The binder covers a mostly helical surface near the C-terminus of a chorismate mutase from the Terrabacteria group, together with the loop that ends the chain. The surface is rich in arginine, with leucines, methionines and a little glutamate between the positive charges. The binder is an 83-residue helical miniprotein that meets it with its second and third helices. All structures here are modeled, so every effect on binding is a prediction rather than a measurement.

Target sequence: MPRADQRGTNHHTIGRTAVSTATSTASESTNPAGISPGDAAAELDNLREEIDTLDTQLIEMWNRRAELSKRIGQLRMASGGTRLVLDRERAIMSKFRTALGEDGSQVAMLLLRAGRGPL

Starting binder sequence: MFRRFRRRFERMVRRLRRAGIGTLARILRELRDFYYEVMAEYLATGDRRLKRLLDEMSDVLRFYIAELRRRRRRRRRRRRRRR

The two are predicted to dock like this:
């Protein structure tokens, strides 16, 4: 039985129904916001934990990539291939821009600086 | 954007021409960072003037990296002879 605190065809119930999580009774509307406050808080915690995991993985991949790039640079120093390095860097920036747009160009710049060894 | 990049590049070339061995590596690191900035703008716009600027920057990088290596070799030889 719907509560008398609304009129019309509203799919949202405002007021005390939103705080009554234990009575998540048959809502007659398909309300995407029908998630209880406790369930929403739990879902937010889960999503944040997933983000934290992804952040850890990104940091690890960043460090591994930087180390490989430094080693490659050391080998190219021995061979004197400055033009080949710049051609490769252009390809990397293009790859990231294609995949991620302008933010990708910025990410690629940071990745390339992190992987640069001493001259 | 092109004119600001061109003027900045020309200033950096003047700094490279006057650099001693102690500052040459630092200016070259700055030029490589600037190269990435110009490349990002080129990829965003397709401006052929930026493509030509990148080619010039590449030539300057090649020349002065080789120069840095030559100066370092001379410095090492001088230190050995003084021993």
């Amino acid at each position: 039985m719907p509560r008398a605190d609304q009129r019309g065809t509203n799919h949202h119930t405002i007021g005390r129904t939103a705080v009554s999580t234990a009575t998540s009774t048959a809502s007659e509307s398909t309300n995407p916001a029908g998630i209880s406050p406790g369930d929403a808080a739990a879902e937010l915690d889960n999503l944040r934990e997933e983000i934290d995991t992804l952040d850890t993985q990104l940091i690890e991949m960043w460090n591994r990539r930087a180390e490989l790039s430094k080693r490659i640079g050391q080998l190219r120093m021995a061979s004197g291939g400055t033009r080949l390095v710049l051609d490769r860097e252009r390809a990397i920036m293009s790859k990231f821009r294609t995949a991620l747009g302008e933010d990708g160009s910025q990410v690629a710049m940071l990745l390339l600086r992190a992987g640069r060894g001493p001259l | 954007m092109f004119r600001r990049f061109r003027r900045r590049f020309e200033r950096m070339v003047r700094r490279l021409r006057r650099a001693g061995i102690g500052t040459l590596a630092r200016i070259l690191r700055e030029l490589r960072d600037f190269y990435y900035e110009v490349m990002a703008e080129y990829l965003a716009t397709g401006d052929r003037r930026l493509k030509r600027l990148l080619d010039e920057m590449s030539d300057v990088l090649r020349f002065y990296i080789a120069e840095l290596r030559r100066r370092r070799r001379r410095r090492r030889r001088r230190r050995r002879r003084r021993r």

Each variant is made from the best design so far, called the template, and compared with it. Edits are always in the binder and are carried forward only where stated.

Should tyrosine 36 be changed to leucine, recognition of the target is predicted to continue about unaltered. On helix 2, the tyrosine hydrogen-bonds to target Glu89 and lies against Met93, Met109, Leu112 and Arg113. Leucine gives up the hydrogen bond, Met93 and Arg113, but still touches Glu89, Met109 and Leu112 and adds Arg116. That packing, with a new backbone hydrogen bond between binder Arg32 and target Arg116, may cover the loss.

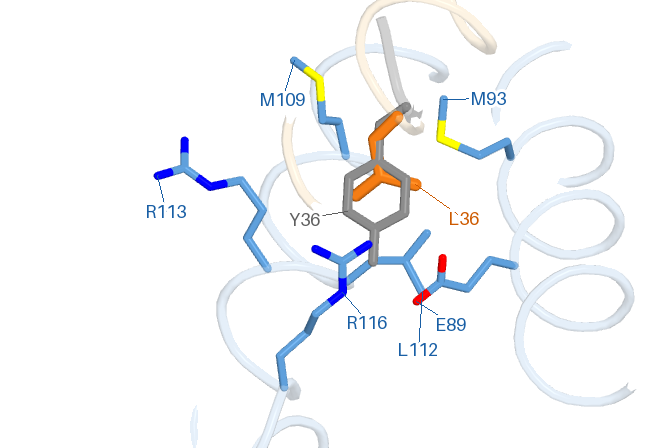
Tyrosine 36 to leucine, with the old side chain in gray, the new one in orange, and target residues including Glu89, Met109 and Leu112 in blue. Here and below, any dashes link polar atoms that lie close in one sampled model; the description keeps to bonds found in a majority of the models.

With arginine 62 changed to glutamine, the variant roughly matches the template in predicted binding. Both side chains reach from helix 3 to rest against target Thr82 and Arg83, so removing this positive charge appears to make little difference in itself.

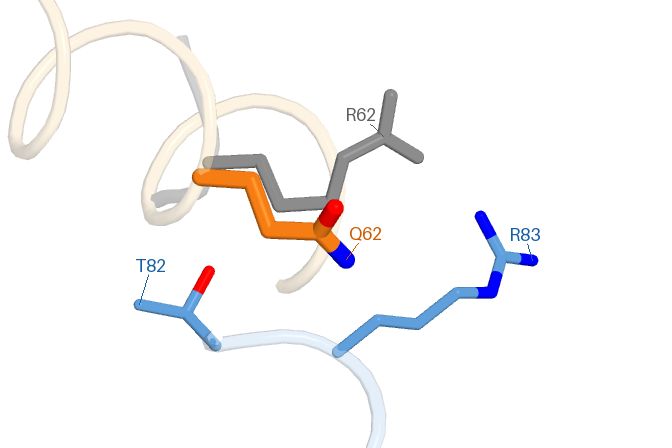
Arginine 62 to glutamine, beside target Thr82 and Arg83.

Changing arginine 29 to glutamate gives a binder predicted to be tighter than the template. The arginine, on helix 2, only grazes target Arg116 and Leu119. Glutamate forms a salt bridge with Arg116, hydrogen-bonds to the backbone of Leu119 and packs against that residue. Replacing a like charge with a complementary one probably explains the gain, and this variant becomes the template.

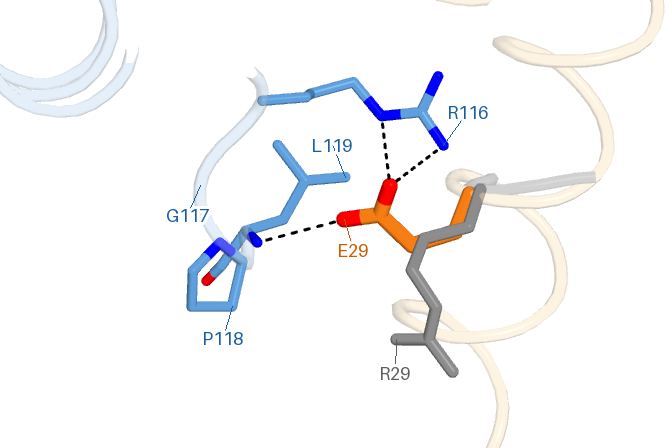
Arginine 29 to glutamate, with target Arg116, Gly117, Pro118 and Leu119.

The predicted consequence of leucine 61 to alanine is greatly weakened binding. The leucine on helix 3 sits against target Leu86, whereas alanine makes no lasting contact. Binder Glu29 also loses its hydrogen bond to target Leu119, and binder Arg62 leaves target Thr82. These wider losses suggest that the leucine's bulk helps seat the helices.

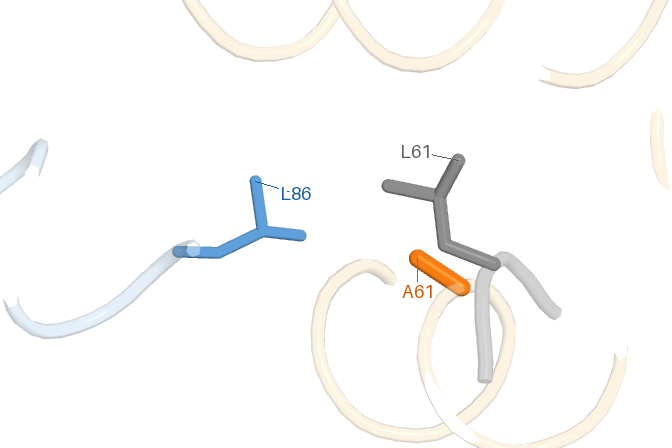
Leucine 61 to alanine, next to target Leu86.

Should arginine 32 to alanine, tyrosine 36 to phenylalanine and lysine 51 to glutamate be combined, recognition is expected to deteriorate. Target Glu89 loses both its salt bridge to binder Arg32 and its hydrogen bond to binder Tyr36, and some packing on target Thr82, Leu86 and Leu119 goes too. A new salt bridge from binder Glu51 to target Arg90 apparently cannot compensate, though the effects of the three edits cannot be separated.

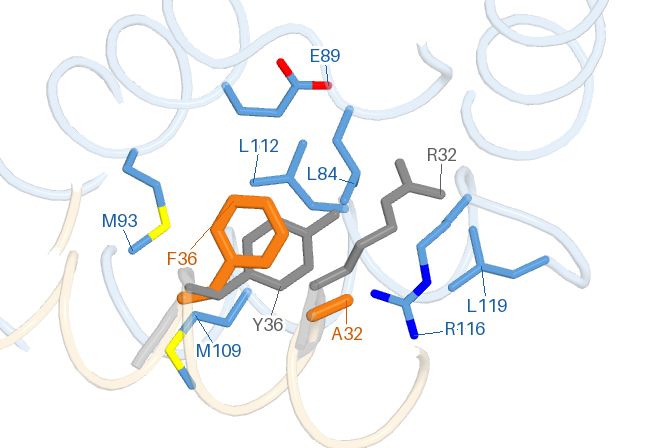
Tyrosine 36 to phenylalanine and arginine 32 to alanine, among target residues including Glu89, Met109, Leu112 and Arg116.

The set of arginine 32 to phenylalanine, alanine 40 to leucine and lysine 51 to glutamine is computed to underperform the template by a wide margin. Phenylalanine finds target Leu84 and Leu119 but forfeits the salt bridge to Glu89. Leucine presses on target Met93 and Ser105, which alanine hardly reaches, and glutamine has no stable partner. Binder Tyr36, Leu43 and Leu61 each lose packing, so the added bulk may disturb the existing fit.

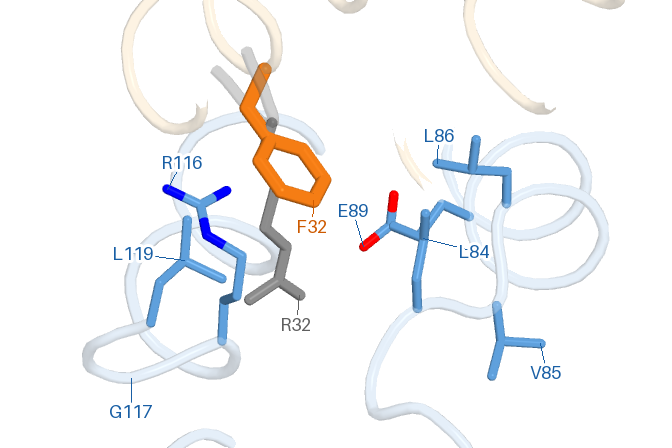
Arginine 32 to phenylalanine, with target residues including Leu84, Glu89, Arg116 and Leu119.

Lysine 51 to serine gives a binder predicted to be on par with the template. The edit removes a helix 3 charge that lies close to the like charge of target Arg90, and serine makes no steady contact in its place. Any relief from repulsion may be offset by packing lost elsewhere, on target Leu86 and Arg83.

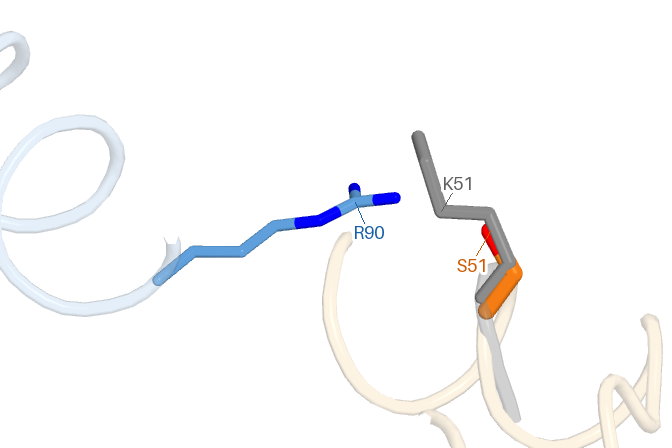
Lysine 51 to serine, near target Arg90.

The modeled consequence of tyrosine 36 to lysine, arginine 69 to valine and arginine 72 to glutamate is much weaker binding. In the template, the tyrosine hydrogen-bonds to target Glu89 and Arg116, and the two helix 3 arginines bond to the target backbone at Met77 and Leu119, respectively. The variant cannot be placed reliably on the target, so its contacts are unknown. Losing those bonds and putting a charge among the tyrosine's nonpolar neighbors are both plausible causes.

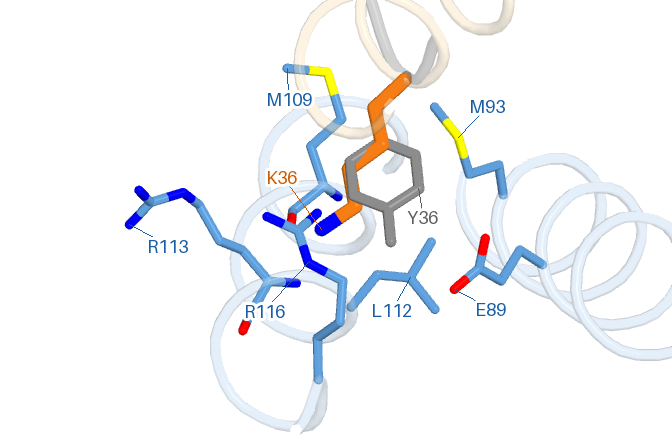
Tyrosine 36 to lysine, laid onto the template's pose, with target residues including Glu89, Met93, Met109 and Leu112.

Should tyrosine 35 be changed to leucine, predicted recognition stays much the same. Either residue on helix 2 packs against target Leu86, which suggests that a nonpolar side chain is enough here. Binder Tyr36 slips off target Met93 and binder Leu61 off target Leu86, without evident cost.

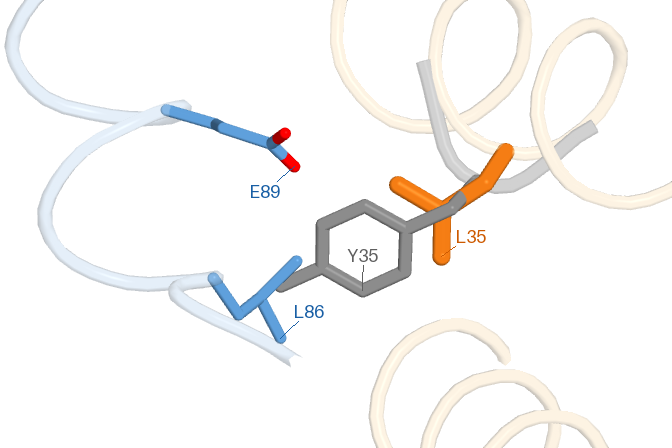
Tyrosine 35 to leucine, beside target Leu86 and Glu89.

With alanine 25 to phenylalanine, alanine 44 to tyrosine and serine 58 to phenylalanine, the variant falls far below the template in predicted binding. The small residues scarcely reach the target, while their replacements meet target Leu119 from position 25, Arg97 and Glu102 from 44, and Thr82, Arg83 and Leu86 from 58. However, binder Glu29 loses its hydrogen bond to target Leu119, and binder Arg62 loses its packing. The rings may crowd out more useful interactions, though no single edit can be blamed.

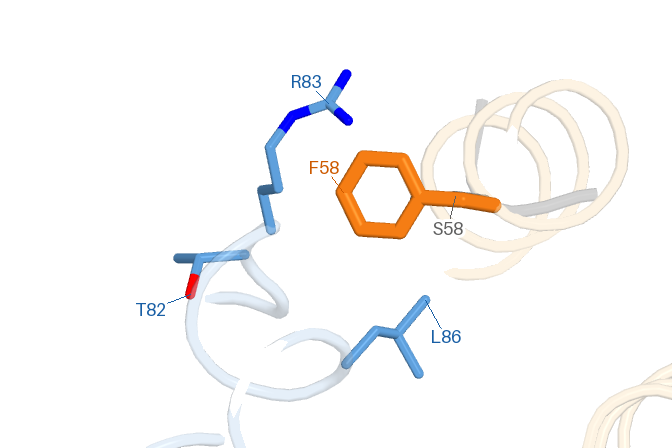
Serine 58 to phenylalanine, with target Thr82, Arg83 and Leu86.

Leucine 43 to asparagine, serine 58 to tryptophan and isoleucine 65 to leucine together give a binder expected to be far looser than the template. Beforehand, Leu43 rests on target Met93 and Ser94, Ile65 rests on target Leu119, and Ser58 just brushes target Leu86. No trustworthy bound arrangement emerges afterward. A polar residue facing methionine or a bulky ring at 58 could be responsible, but neither is tested alone.

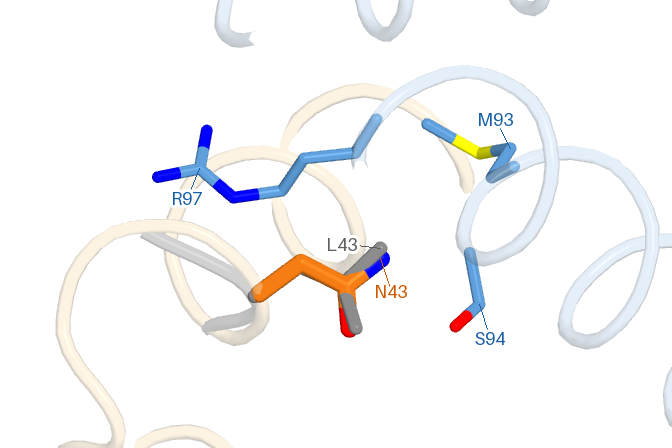
Leucine 43 to asparagine, laid onto the template's pose, with target Met93, Ser94 and Arg97.

The predicted consequence of leucine 16 to isoleucine, methionine 39 to leucine and lysine 51 to alanine is strengthened binding. Position 16, on helix 1, has no steady target contact before or after. Leu39 on helix 2 keeps the methionine's packing against target Arg90 and Met93, Ala51 removes the like charge near Arg90, and binder Ile65 gains target Met77. Reduced repulsion may help, but serine at 51 removes the same charge without benefit, so the credit belongs to the set. All three edits enter the template.

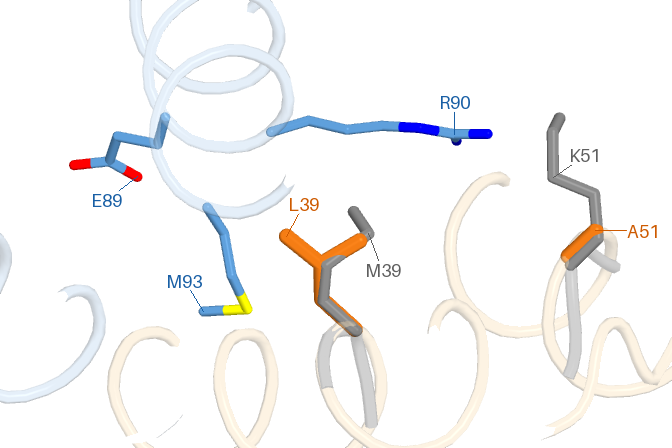
Methionine 39 to leucine and lysine 51 to alanine, with target Glu89, Arg90 and Met93.

Should aspartate 59 be changed to arginine, recognition is predicted to deteriorate. Neither residue at this helix 3 position holds a steady contact, so local contacts do not explain the result. Elsewhere, binder Arg32 loses its salt bridge to target Glu89, and some packing on target Leu86 and Met77 disappears. Extra positive charge may be unwelcome near so many target arginines.

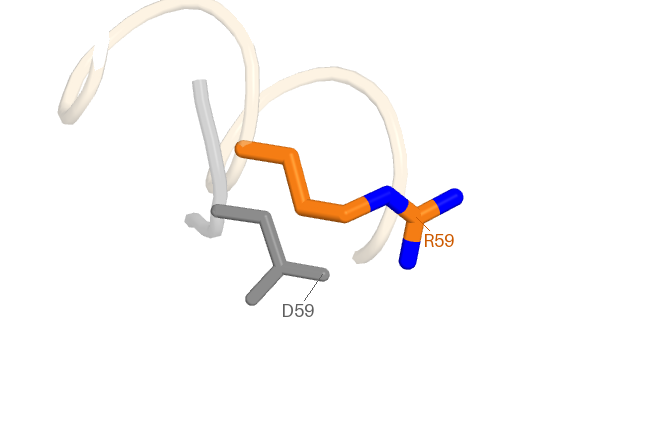
Aspartate 59 to arginine, with no target residue close enough to be drawn.

With tyrosine 42 changed to glutamate, the variant underperforms the template in modeled binding. The helix 2 tyrosine lies against target Arg90, and glutamate turns that contact into a salt bridge. Meanwhile, the bridge between binder Arg32 and target Glu89 breaks, and helix 3 loses packing on target Met77 and Ala78. The new charge pair seems to be worth less than the ring and the contacts lost with it.

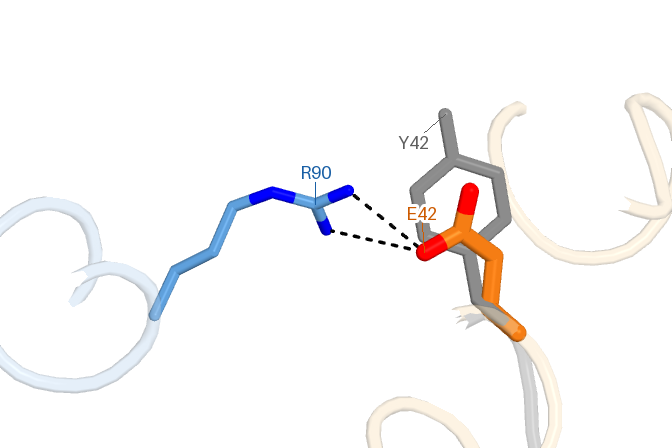
Tyrosine 42 to glutamate, beside target Arg90.

Arginine 62 to glutamate gives a binder computed to be tighter than the template. Glutamate keeps the arginine's contact with target Thr82 and adds a salt bridge to target Arg83, which now pairs with binder Asp59 as well. Since neutral glutamine here makes no clear difference in an earlier template, the negative charge is the likely source of the gain. The edit is carried forward.

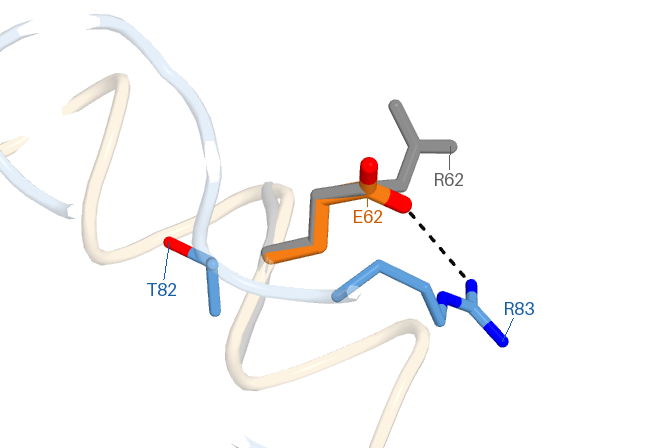
Arginine 62 to glutamate, with target Thr82 and Arg83.

The expected consequence of isoleucine 65 to alanine is roughly preserved binding. Isoleucine touches target Met77 and Leu119, while alanine sits against Thr82, Leu84 and Leu119. Binder Arg32 trades its bridge to target Glu89 for contacts with Leu84, Gly117 and Leu119, and binder Asp59 parts from target Arg83. The interface appears to resettle around the smaller residue, with gains balancing losses.

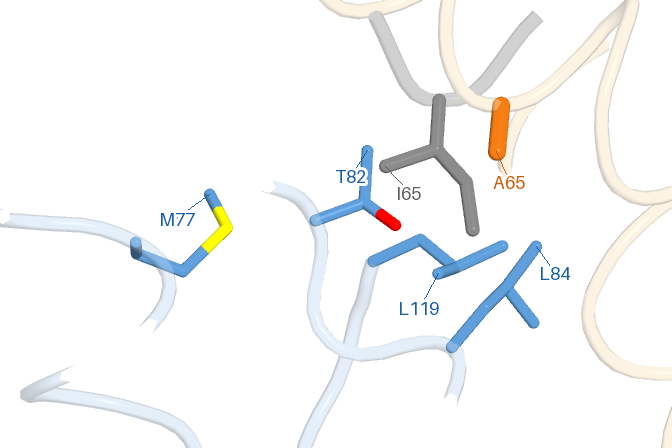
Isoleucine 65 to alanine, among target Met77, Thr82, Leu84 and Leu119.

Should tyrosine 35 to leucine, leucine 43 to glutamine and glutamate 62 to tryptophan be made together, predicted recognition deteriorates sharply. The modeled complex is too uncertain to show new contacts. Leucine at 35 is tolerated alone in an earlier template, so suspicion falls on the other edits. One puts a polar group where leucine meets target Met93 and Ser94, and the other removes a charge partner of target Arg83.

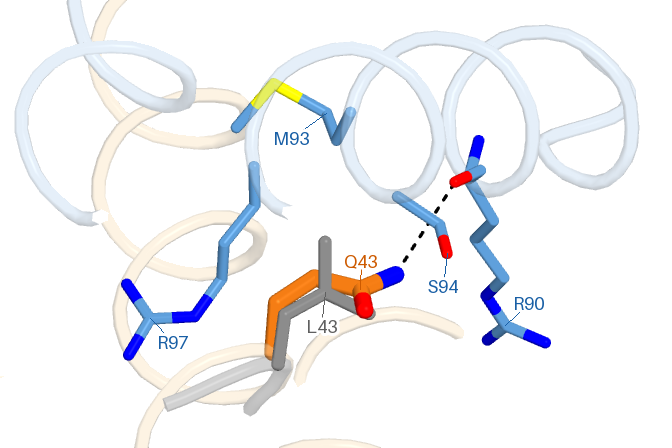
Leucine 43 to glutamine, with target Arg90, Met93, Ser94 and Arg97.

The set of glutamate 29 to arginine, serine 58 to alanine and aspartate 59 to arginine is predicted to underperform the template severely. Arg29 still touches target Leu119 but lacks the hydrogen bond to it and the salt bridge to Arg116. Alanine at 58 packs on target Arg83 as serine does, while Arg59 only skims the residue that aspartate pairs with. The two charge reversals are the likely cause, in line with the single edits at both positions.

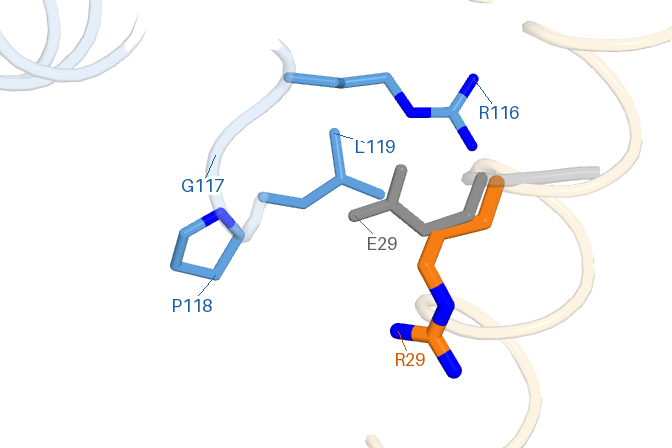
Glutamate 29 to arginine, with target Arg116, Gly117, Pro118 and Leu119.

Arginine 69 to methionine gives a binder expected to be on par with the template. The arginine hydrogen-bonds to the backbone of target Met77 and lies against Met77 and Ala78, whereas methionine has no lasting contact. These interactions apparently contribute little.

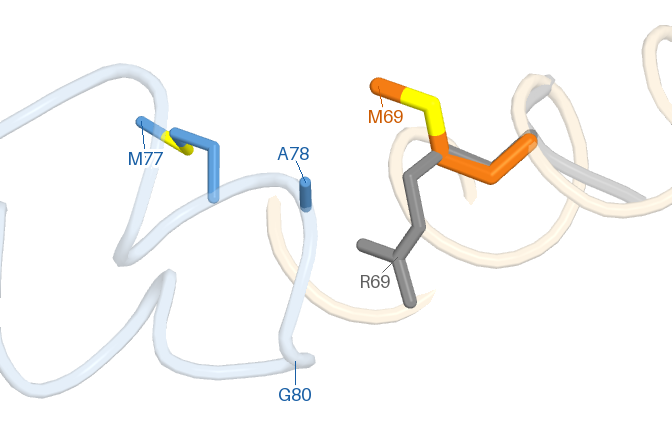
Arginine 69 to methionine, near target Met77, Ala78 and Gly80.

The best design overall is the template carrying leucine 16 to isoleucine, arginine 29 to glutamate, methionine 39 to leucine, lysine 51 to alanine and arginine 62 to glutamate. It is predicted to bind far better than the starting design, and its interface is modeled with confidence.

Final binder sequence: MFRRFRRRFERMVRRIRRAGIGTLARILEELRDFYYEVLAEYLATGDRRLARLLDEMSDVLEFYIAELRRRRRRRRRRRRRRR

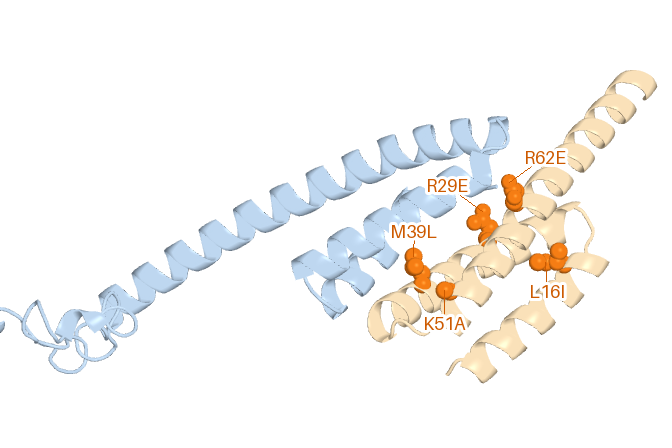
The whole final complex, with the target in pale blue, the binder in pale orange and the side chains that differ from the start as orange spheres.

The predictions favor a binder that answers this target's arginines with well-placed acidic side chains. Binder Glu29 and Asp33 pair with target Arg116, and Asp33 also with Arg113, while binder Glu62 and Asp59 pair with target Arg83. The glutamates at 29 and 62 have the clearest support, since each helps as a single edit. Placement matters, because both variants that form a salt bridge to target Arg90 fare worse. Near that residue, the favored design keeps tyrosine at 42 and has a small, neutral side chain at 51.

Between the charge pairs, the predictions favor nonpolar packing: binder Leu61 and a tyrosine or leucine at 35 against target Leu86, binder Leu39 and Leu43 against target Met93, and a tyrosine or leucine at 36 against target Met109 and Leu112. Binder Arg32, facing target Glu89, seems worth keeping, although it is only ever replaced alongside other edits. Positions 65 and 69 are more forgiving, accepting alanine and methionine, respectively.

The predictions argue against shrinking binder Leu61 to alanine and against arginine at 29 or 59. Less certainly, because the evidence comes from combined edits, they also disfavor a polar residue at 43, lysine at 36, and bulky replacements for the small residues at 25, 40, 44 and 58, even where these add contacts with the target.